The surface this nanobody is to cover on ribosome-binding factor A, from Actinomycetota, has three parts: an exposed strand, a proline-containing loop that follows it, and one face of a helix rich in acidic side chains.

The target sequence, which may be a single domain of the protein: MADSPTVEHFSQSNPAGPGQGDVAALLRRVADSLDELGDVQVQDVVFGSAVTAGEDDLHVTVYFHREPRRR

The starting nanobody, a VHH of 125 residues: QVQLVESGGGVVQPGRSLRLSCAASGSTSSIISMGWYRQAPGKQRELVASILSRTGRTNYADSVKGRFTISRDNSKNTMYLQMNSLKPEDTAVYYCYAEAWDSSSRGYYLVPEYWGQGTQVTVSS

Folding the sequences together gives this model.
């Protein structure tokens, strides 16, 4: 079976400190990273959170592949 | 893997201008975005301006729009903040900031943050 593209991913968080738990800011950072990544096909966007030291450790993981469309 | 060095801070009178520079070295081709944060004594750190490496899209805090301009010299891996019409409330330590891909094996990437040491800007009447 060669019909599954190779999936890559990246994970991003806000900088530690003030604003670390700002979800909207994180989503904007991820959108910017997608723009900079270029022409990729996004499969999933997964939000995760954990509470450490009284503040959220938020992260977004984007799963994507680079393989060209079949022609 | 990215090092950032700021320069250009100083003491100026209100209404004057300063230009901050941030030189990036190391794995600079992996930089996604660069920008400036500032922190005044007793206040929280705030984003001032940012610029994307590939698209060049900029973002500014409302408090600096029309007065500050962020730019990047692609050939020198250097980002600038032109600060015009400076006010006492602009007094802060200004930090250069970058996000960059940290490539890994097997198609897994992190996006770590890098910070400069900070440069003091003081606007006093």
């Amino acid at each position: 079976m060669a019909d599954s593209p190779t999936v890559e991913h990246f994970s991003q968080s806000n900088p530690a400190g003030p604003g670390q738990g700002d979800v909207a800011a994180l989503l904007r950072r991820v959108a910017d990273s997608l723009d900079e990544l270029g022409d990729v096909q996004v499969q999933d966007v997964v939000f995760g959170s954990a509470v450490t030291a009284g503040e959220d450790d938020l992260h977004v993981t984007v799963y994507f592949h680079r393989e060209p469309r079949r022609r | 893997q990215v090092q950032l060095v700021e320069s250009g801070g100083g003491v100026v009178q209100p209404g004057r201008s300063l230009r901050l520079s941030c030189a990036a070295s190391g794995s600079t081709s992996s930089i996604i975005s660069m920008g400036w944060y500032r922190q005044a004594p007793g206040k929280q750190r705030e984003l001032v301006a940012s610029i994307l490496s590939r698209t060049g899209r900029t973002n500014y805090a409302d408090s600096v729009k029309g007065r500050f301009t962020i730019s990047r010299d692609n050939s020198k891996n250097t980002m600038y903040l032109q600060m015009n019409s400076l006010k006492p409330e602009d007094t802060a330590v200004y930090y250069c900031y970058a996000e960059a891909w940290d490539s890994s094996s097997r198609g897994y990437y992190l996006v770590p943050e890098y910070w400069g040491q900070g440069t003091q800007v003081t606007v006093s009447s």

Nothing here was tested at the bench: the structures and all effects on binding are computed predictions. Each variant is built on the best design so far, called the reference, and compared with it. Mutations are always in the nanobody, whose residues are numbered sequentially, without an antibody numbering scheme. The first reference is the starting design, which the model cannot place on the target with confidence.

## Variant 1: positions 52 and 107

What happens when Leu52 to Phe, in CDR2, is combined with Gly107 to His, in CDR3? Neither original residue has a known partner.

Result: The pair scores below the reference and is dropped. The pose is still uncertain, so no contact explains the loss, and neither mutation can be singled out.

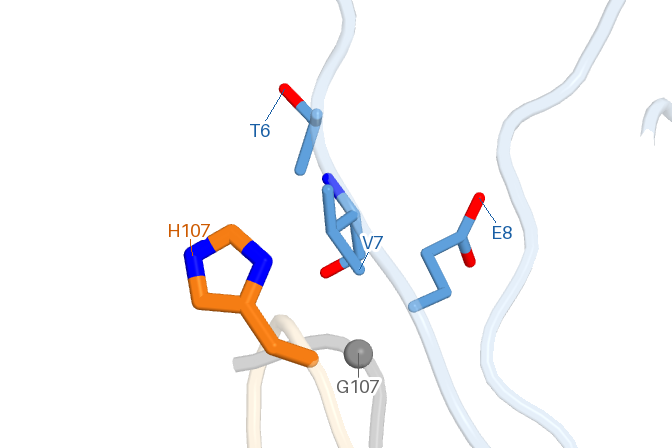
Gly107 to His near target Thr6, Val7 and Glu8, with the old side chain gray, the new one orange and target residues blue. Dashes in these pictures mark polar contacts in a single prediction; the discussion ignores those that don't recur across predictions.

## Variant 2: position 53

Ser53, in CDR2, has no established contacts. How does Ser53 to Asp, which adds a negative charge, fare?

Result: The variant scores level with the reference, and Ser53 stays. The model still finds no dependable placement.

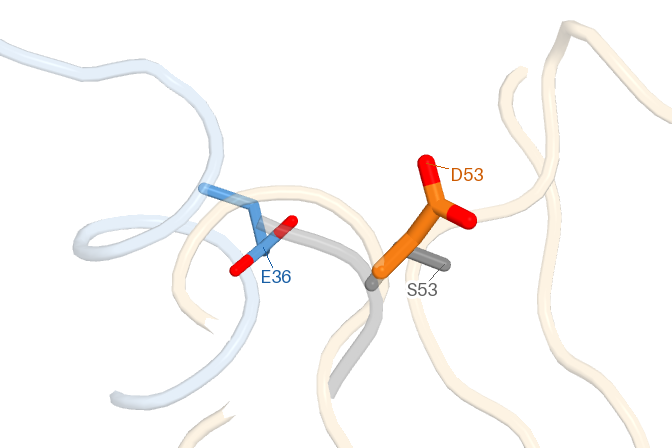
Ser53 to Asp, shown with target Glu36.

## Variant 3: position 32

Ile32 lies in CDR1, also without a known partner. What does Ile32 to Met, a longer and unbranched side chain, do?

Result: The computed effect is neutral. Met32 rests against Ser33 and Glu36 on the target's helix, suggesting where CDR1 might sit, but it is not kept.

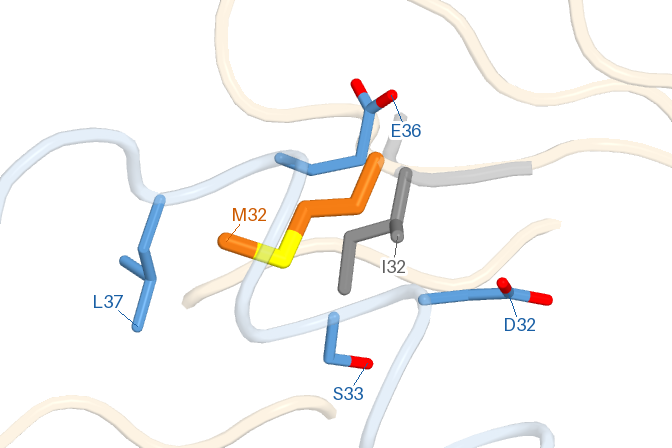
Ile32 to Met beside target Asp32, Ser33, Glu36 and Leu37.

## Variant 4: positions 55 and 108

Thr55 to Ser removes a methyl group in CDR2, and Tyr108 to Phe removes a hydroxyl in CDR3. Neither site has reliable contacts in the reference. Do these trims matter?

Result: Together they make little predicted difference, and neither is kept. Ser55 forms a backbone hydrogen bond to target Glu36, while Phe108 lies against target His9.

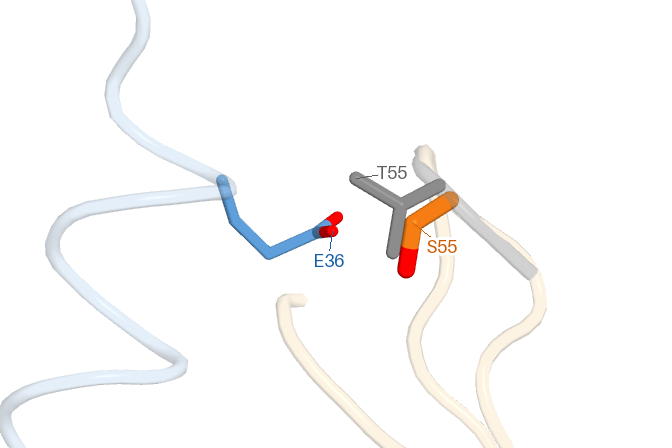
Thr55 to Ser, shown with target Glu36.

## Variant 5: position 101

What follows from Trp101 to Thr, which exchanges a large CDR3 ring of unknown contacts for a small polar group?

Result: The mutation is computed to be unfavorable, so Trp101 stays. Losing so much nonpolar surface is a plausible cause, though there is no trustworthy pose to confirm it.

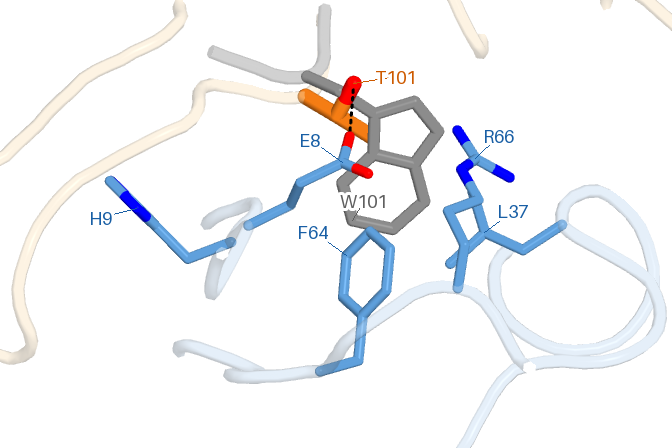
Trp101 to Thr, with the old binder laid onto the new pose, near target Glu8, His9, Leu37, Phe64 and Arg66.

## Variant 6: positions 54 and 97

Arg54 to Phe puts a ring into CDR2, while Tyr97 to Ser takes one from the base of CDR3. Neither original residue has a defined partner. How does the trade come out?

Result: It scores below the reference and is set aside. The placement remains uncertain, and either mutation could be responsible.

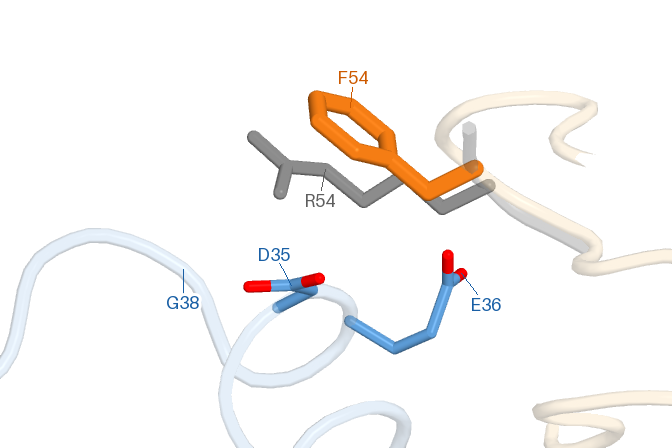
Arg54 to Phe near target Asp35, Glu36 and Gly38.

## Variant 7: position 57

Arg57 is another CDR2 residue with no assigned contacts. What is the effect of Arg57 to Met, which keeps a long side chain but removes its charge?

Result: The prediction is unfavorable, and Arg57 is retained. A positive charge may suit the acidic helix, but this variant has no reliable pose to show it.

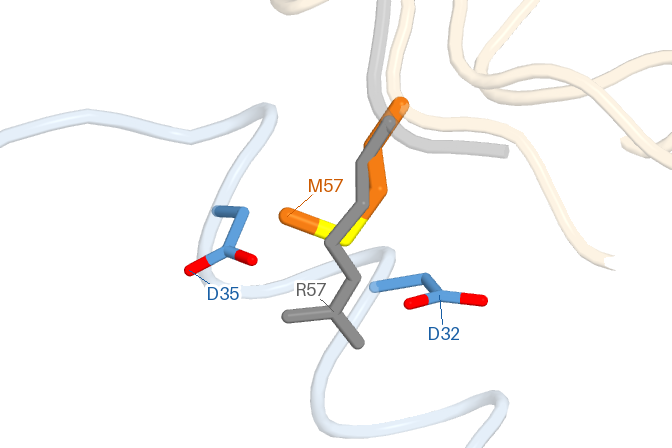
Arg57 to Met, shown with target Asp32 and Asp35.

## Variant 8: position 52

How does Leu52 to Tyr fare on its own? The leucine, in CDR2, has no established contacts.

Result: The variant scores above the reference and replaces it. The nanobody now has a defined pose, with Tyr52 lying against Asp32 and Glu36 of the target's helix. A broad ring with a polar tip probably suits this charged surface better than leucine does. Phe was tried here only alongside His107, so the hydroxyl's own contribution is unknown.

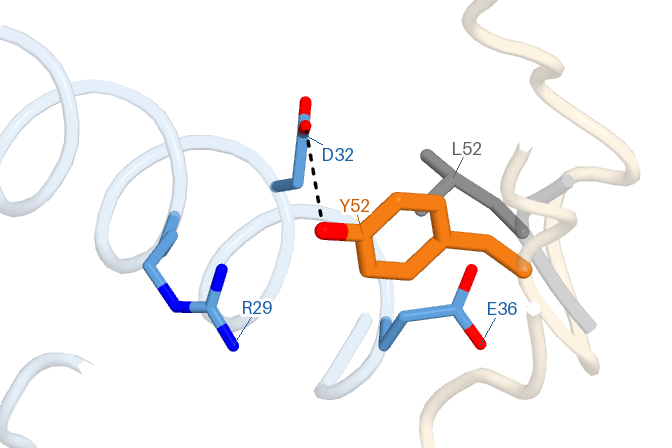
Leu52 to Tyr beside target Arg29, Asp32 and Glu36.

## Variant 9: position 53

With Tyr52 in place, Ser53 makes a backbone hydrogen bond to target Glu36. What does Ser53 to Asp do in this setting?

Result: The score is essentially unchanged, and Ser53 stays. Asp53 brings its negative charge close to that of Glu36. Some repulsion would be expected, and the contacts do not explain why it is tolerated.

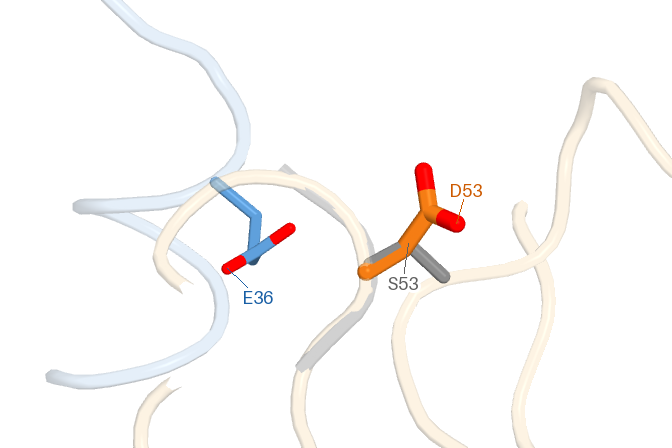
Ser53 to Asp in the Tyr52 design, beside target Glu36.

## Variant 10: positions 97 and 111

In CDR3, Tyr97 only grazes target Arg29, while Val111 pairs its backbone with target Ser11 and leans on Gln12. What comes of Tyr97 to His together with Val111 to Thr?

Result: The pair scores far below the reference and is discarded. The model loses confidence in the pose. Threonine has valine's shape but is more polar, which might disturb the packing along the strand, although His97 could also be the cause.

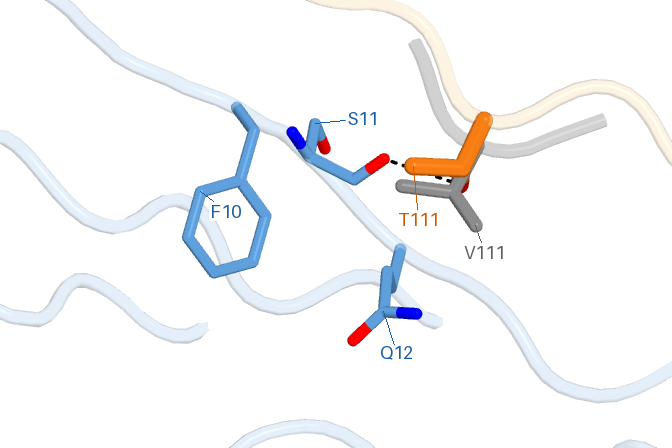
Val111 to Thr beside target Phe10, Ser11 and Gln12.

## Variant 11: position 32

Ile32 now rests on target Glu36. How does the interface respond to the smaller, more polar side chain of Ile32 to Thr?

Result: The change is computed to be unfavorable and is not kept. Thr32 hardly reaches Glu36, which suggests that nonpolar bulk is useful here.

Other contacts shift as well. The backbone bond with target His9 passes from Gly107 to Tyr108, which also meets target Phe10. Tyr109 loses its hydrogen bond and packing with target Glu8, and Arg57 settles against target Asp32.

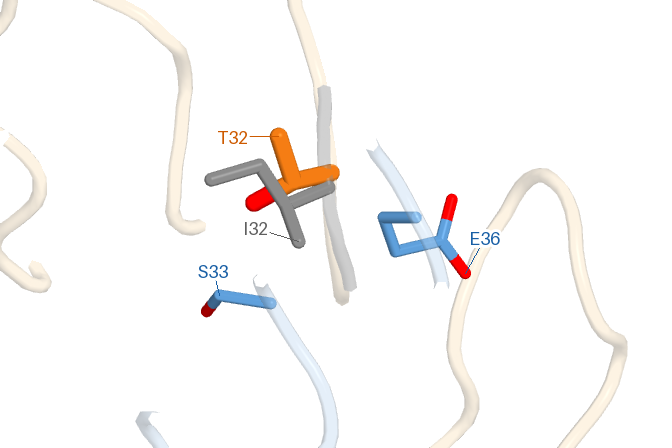
Ile32 to Thr beside target Ser33 and Glu36.

## Variant 12: position 56

Gly56, in CDR2, just brushes target Glu36. What does Gly56 to Tyr make of that position?

Result: It scores about even with the reference, which stands. Tyr56 makes no lasting contact with the target, so the ring probably points away from the interface.

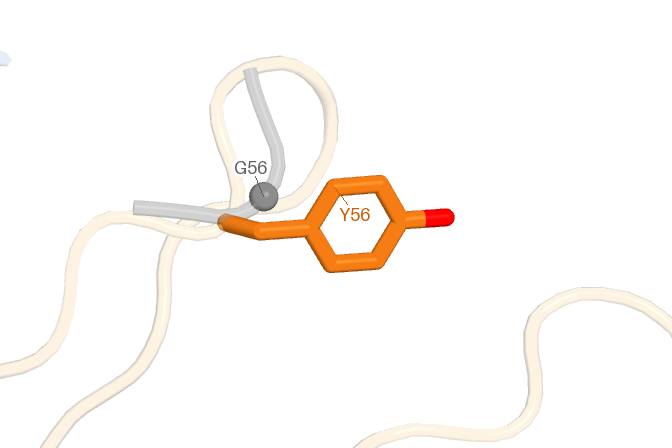
Gly56 to Tyr, with no target residue close enough to be drawn.

## Variant 13: position 111

Val111 bonds to target Ser11 through its backbone and packs against target Gln12. What happens with Val111 to Gly, which removes the side chain?

Result: The mutation is computed to be strongly unfavorable, and Val111 stays. No reliable pose remains. Glycine can still make backbone bonds, but valine favors an extended strand and supplies nonpolar packing, and both may be needed to hold CDR3 in place.

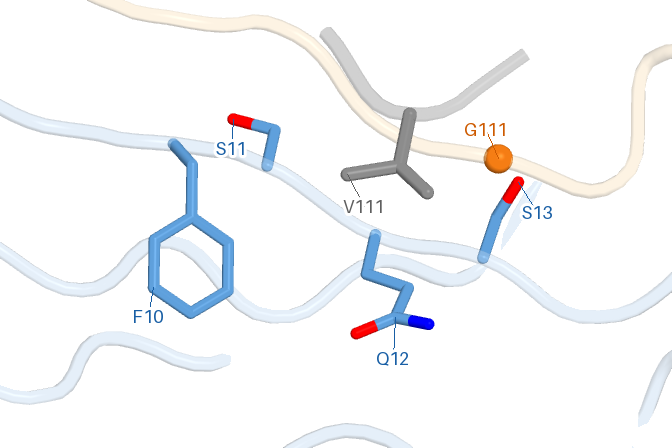
Val111 to Gly beside target Phe10, Ser11, Gln12 and Ser13.

## Variant 14: positions 32 and 108

Ile32 lies against target Glu36, and Tyr108 against target His9. What if both shrink, through Ile32 to Val and Tyr108 to Ala?

Result: The combination is computed to be favorable and becomes the reference, carrying Tyr52 with it. Val32 contacts both Ser33 and Glu36 on the helix, and Ala108 still meets His9. Valine is about the size of threonine but nonpolar, which may help it sit snugly. The ring at 108 seems dispensable, though the gain cannot be assigned to either mutation alone.

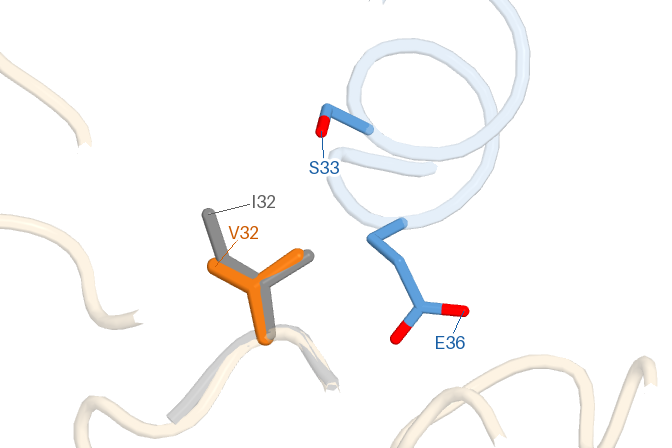
Ile32 to Val beside target Ser33 and Glu36.

## Variant 15: positions 32 and 107

Val32 packs against target Ser33 and Glu36, and Gly107 pairs its backbone with target His9. How do Val32 to Ser and Gly107 to Arg perform together?

Result: They score far below the reference, and both are dropped. Ser32 keeps only a glancing contact with Glu36. Arg107 preserves the bond with His9 and reaches target Thr6 and Glu8, while Tyr109 picks up target Phe64. Lost packing on the helix, lost glycine flexibility, or both may outweigh those additions.

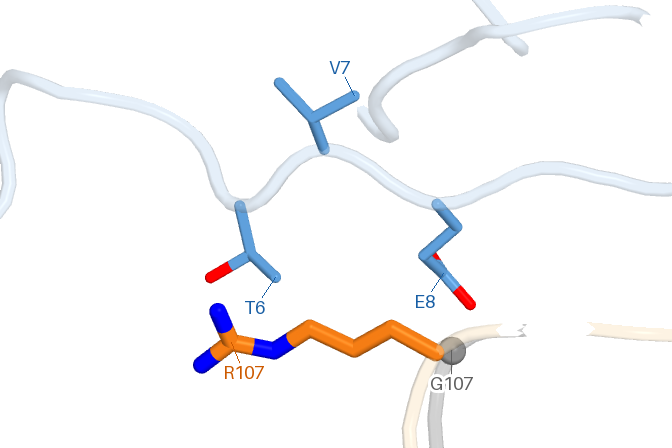
Gly107 to Arg beside target Thr6, Val7 and Glu8.

## Variant 16: position 107

What does Gly107 to Ser do alone? The glycine's contact is its backbone hydrogen bond with target His9.

Result: The computed effect is strongly unfavorable, the pose becomes uncertain, and Gly107 stays. All three variants with a side chain here have scored below their references, though only this one isolates the position. CDR3 may need a backbone bend that glycine adopts most easily.

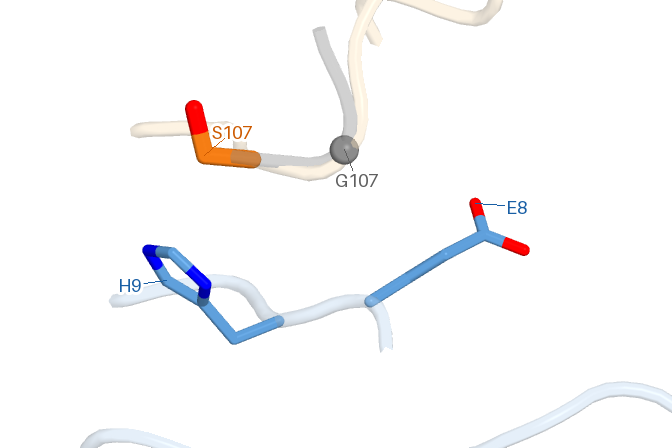
Gly107 to Ser near target Glu8 and His9.

## Variant 17: position 113

Glu113, near the end of CDR3, packs against Pro15 in the target's loop. What comes of Glu113 to His?

Result: This variant scores above the reference and takes its place. His113 keeps the Pro15 contact, adds target Asn14 and hydrogen-bonds to the backbone of target Ser13. Its ring can donate a hydrogen bond, as a charged glutamate cannot, and offers a flat face to the proline, which may explain the gain.

Elsewhere, the nanobody's Tyr37 and Asn59 gain hydrogen bonds to target Arg29 and Asp32, respectively, and its Arg45 comes to rest on target Pro18.

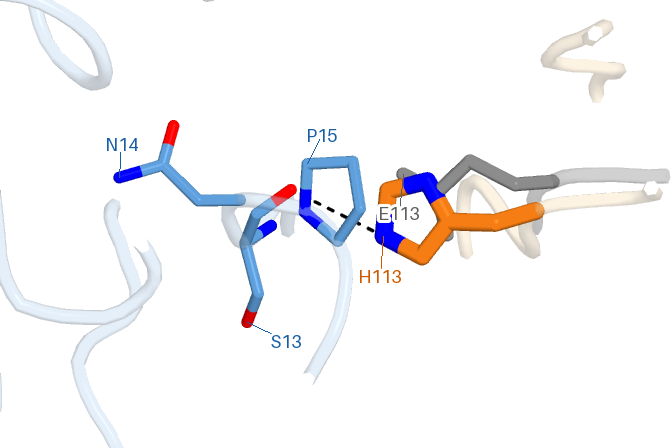
Glu113 to His beside target Ser13, Asn14 and Pro15.

## Variant 18: position 110

Leu110, in CDR3, makes only faint contact with target Ser11. Does Leu110 to Val change anything?

Result: The score holds about steady, and Leu110 is retained. Val110 touches Ser11 just as lightly, so this side chain probably contributes little. The neighboring Tyr109 loses its hydrogen bond to target Glu8 at no evident cost.

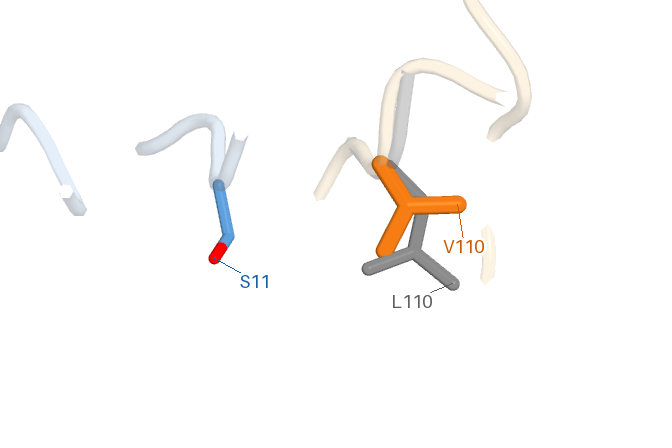
Leu110 to Val beside target Ser11.

## What the predictions favor

The best design overall is variant 17, which carries Ile32 to Val, Leu52 to Tyr, Tyr108 to Ala and Glu113 to His. It scores far above the start, and its interface is predicted with confidence.

Its sequence: QVQLVESGGGVVQPGRSLRLSCAASGSTSSIVSMGWYRQAPGKQRELVASIYSRTGRTNYADSVKGRFTISRDNSKNTMYLQMNSLKPEDTAVYYCYAEAWDSSSRGAYLVPHYWGQGTQVTVSS

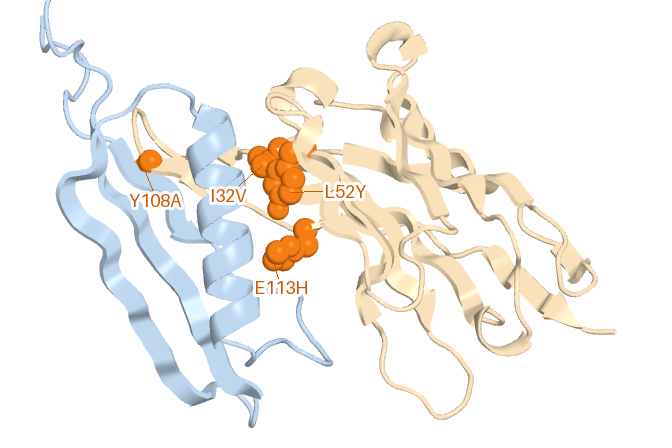
The whole final complex, with the target pale blue, the nanobody pale orange and the side chains that differ from the start as orange spheres.

Along the target's strand, the predictions favor a CDR3 that pairs backbone to backbone, with Gly107, Tyr109 and Val111 bonding to target His9 and Ser11. Keep glycine at 107 and a branched, nonpolar side chain at 111. Alanine appears sufficient at 108, and 110 accepts leucine or valine. A large ring is preferred at 101, where tryptophan spans the strand and helix by contacting target Phe10, Ser33 and Leu37.

On the helix, the model prefers tyrosine at 52 and a nonpolar residue such as valine at 32. The charges are complementary: the nanobody's Arg57 forms salt bridges with target Asp32 and Asp35, and its Glu99, never varied here, forms one with target Arg29. The nanobody's Tyr37 and Tyr97 also hydrogen-bond to that arginine, while its residues 53 to 55 hold target Glu36 with backbone bonds.

At the loop, the favored residue at 113 is histidine, a ring that can both pack and hydrogen-bond. It shares target Pro15 with the nanobody's Tyr97 and Trp115, while the framework's Gln44 and Arg45 cover target Pro18.

The changes to avoid, by these predictions, are adding a side chain at 107, stripping the one at 111, shrinking Trp101, removing the charge of Arg57 and placing a small polar residue at 32.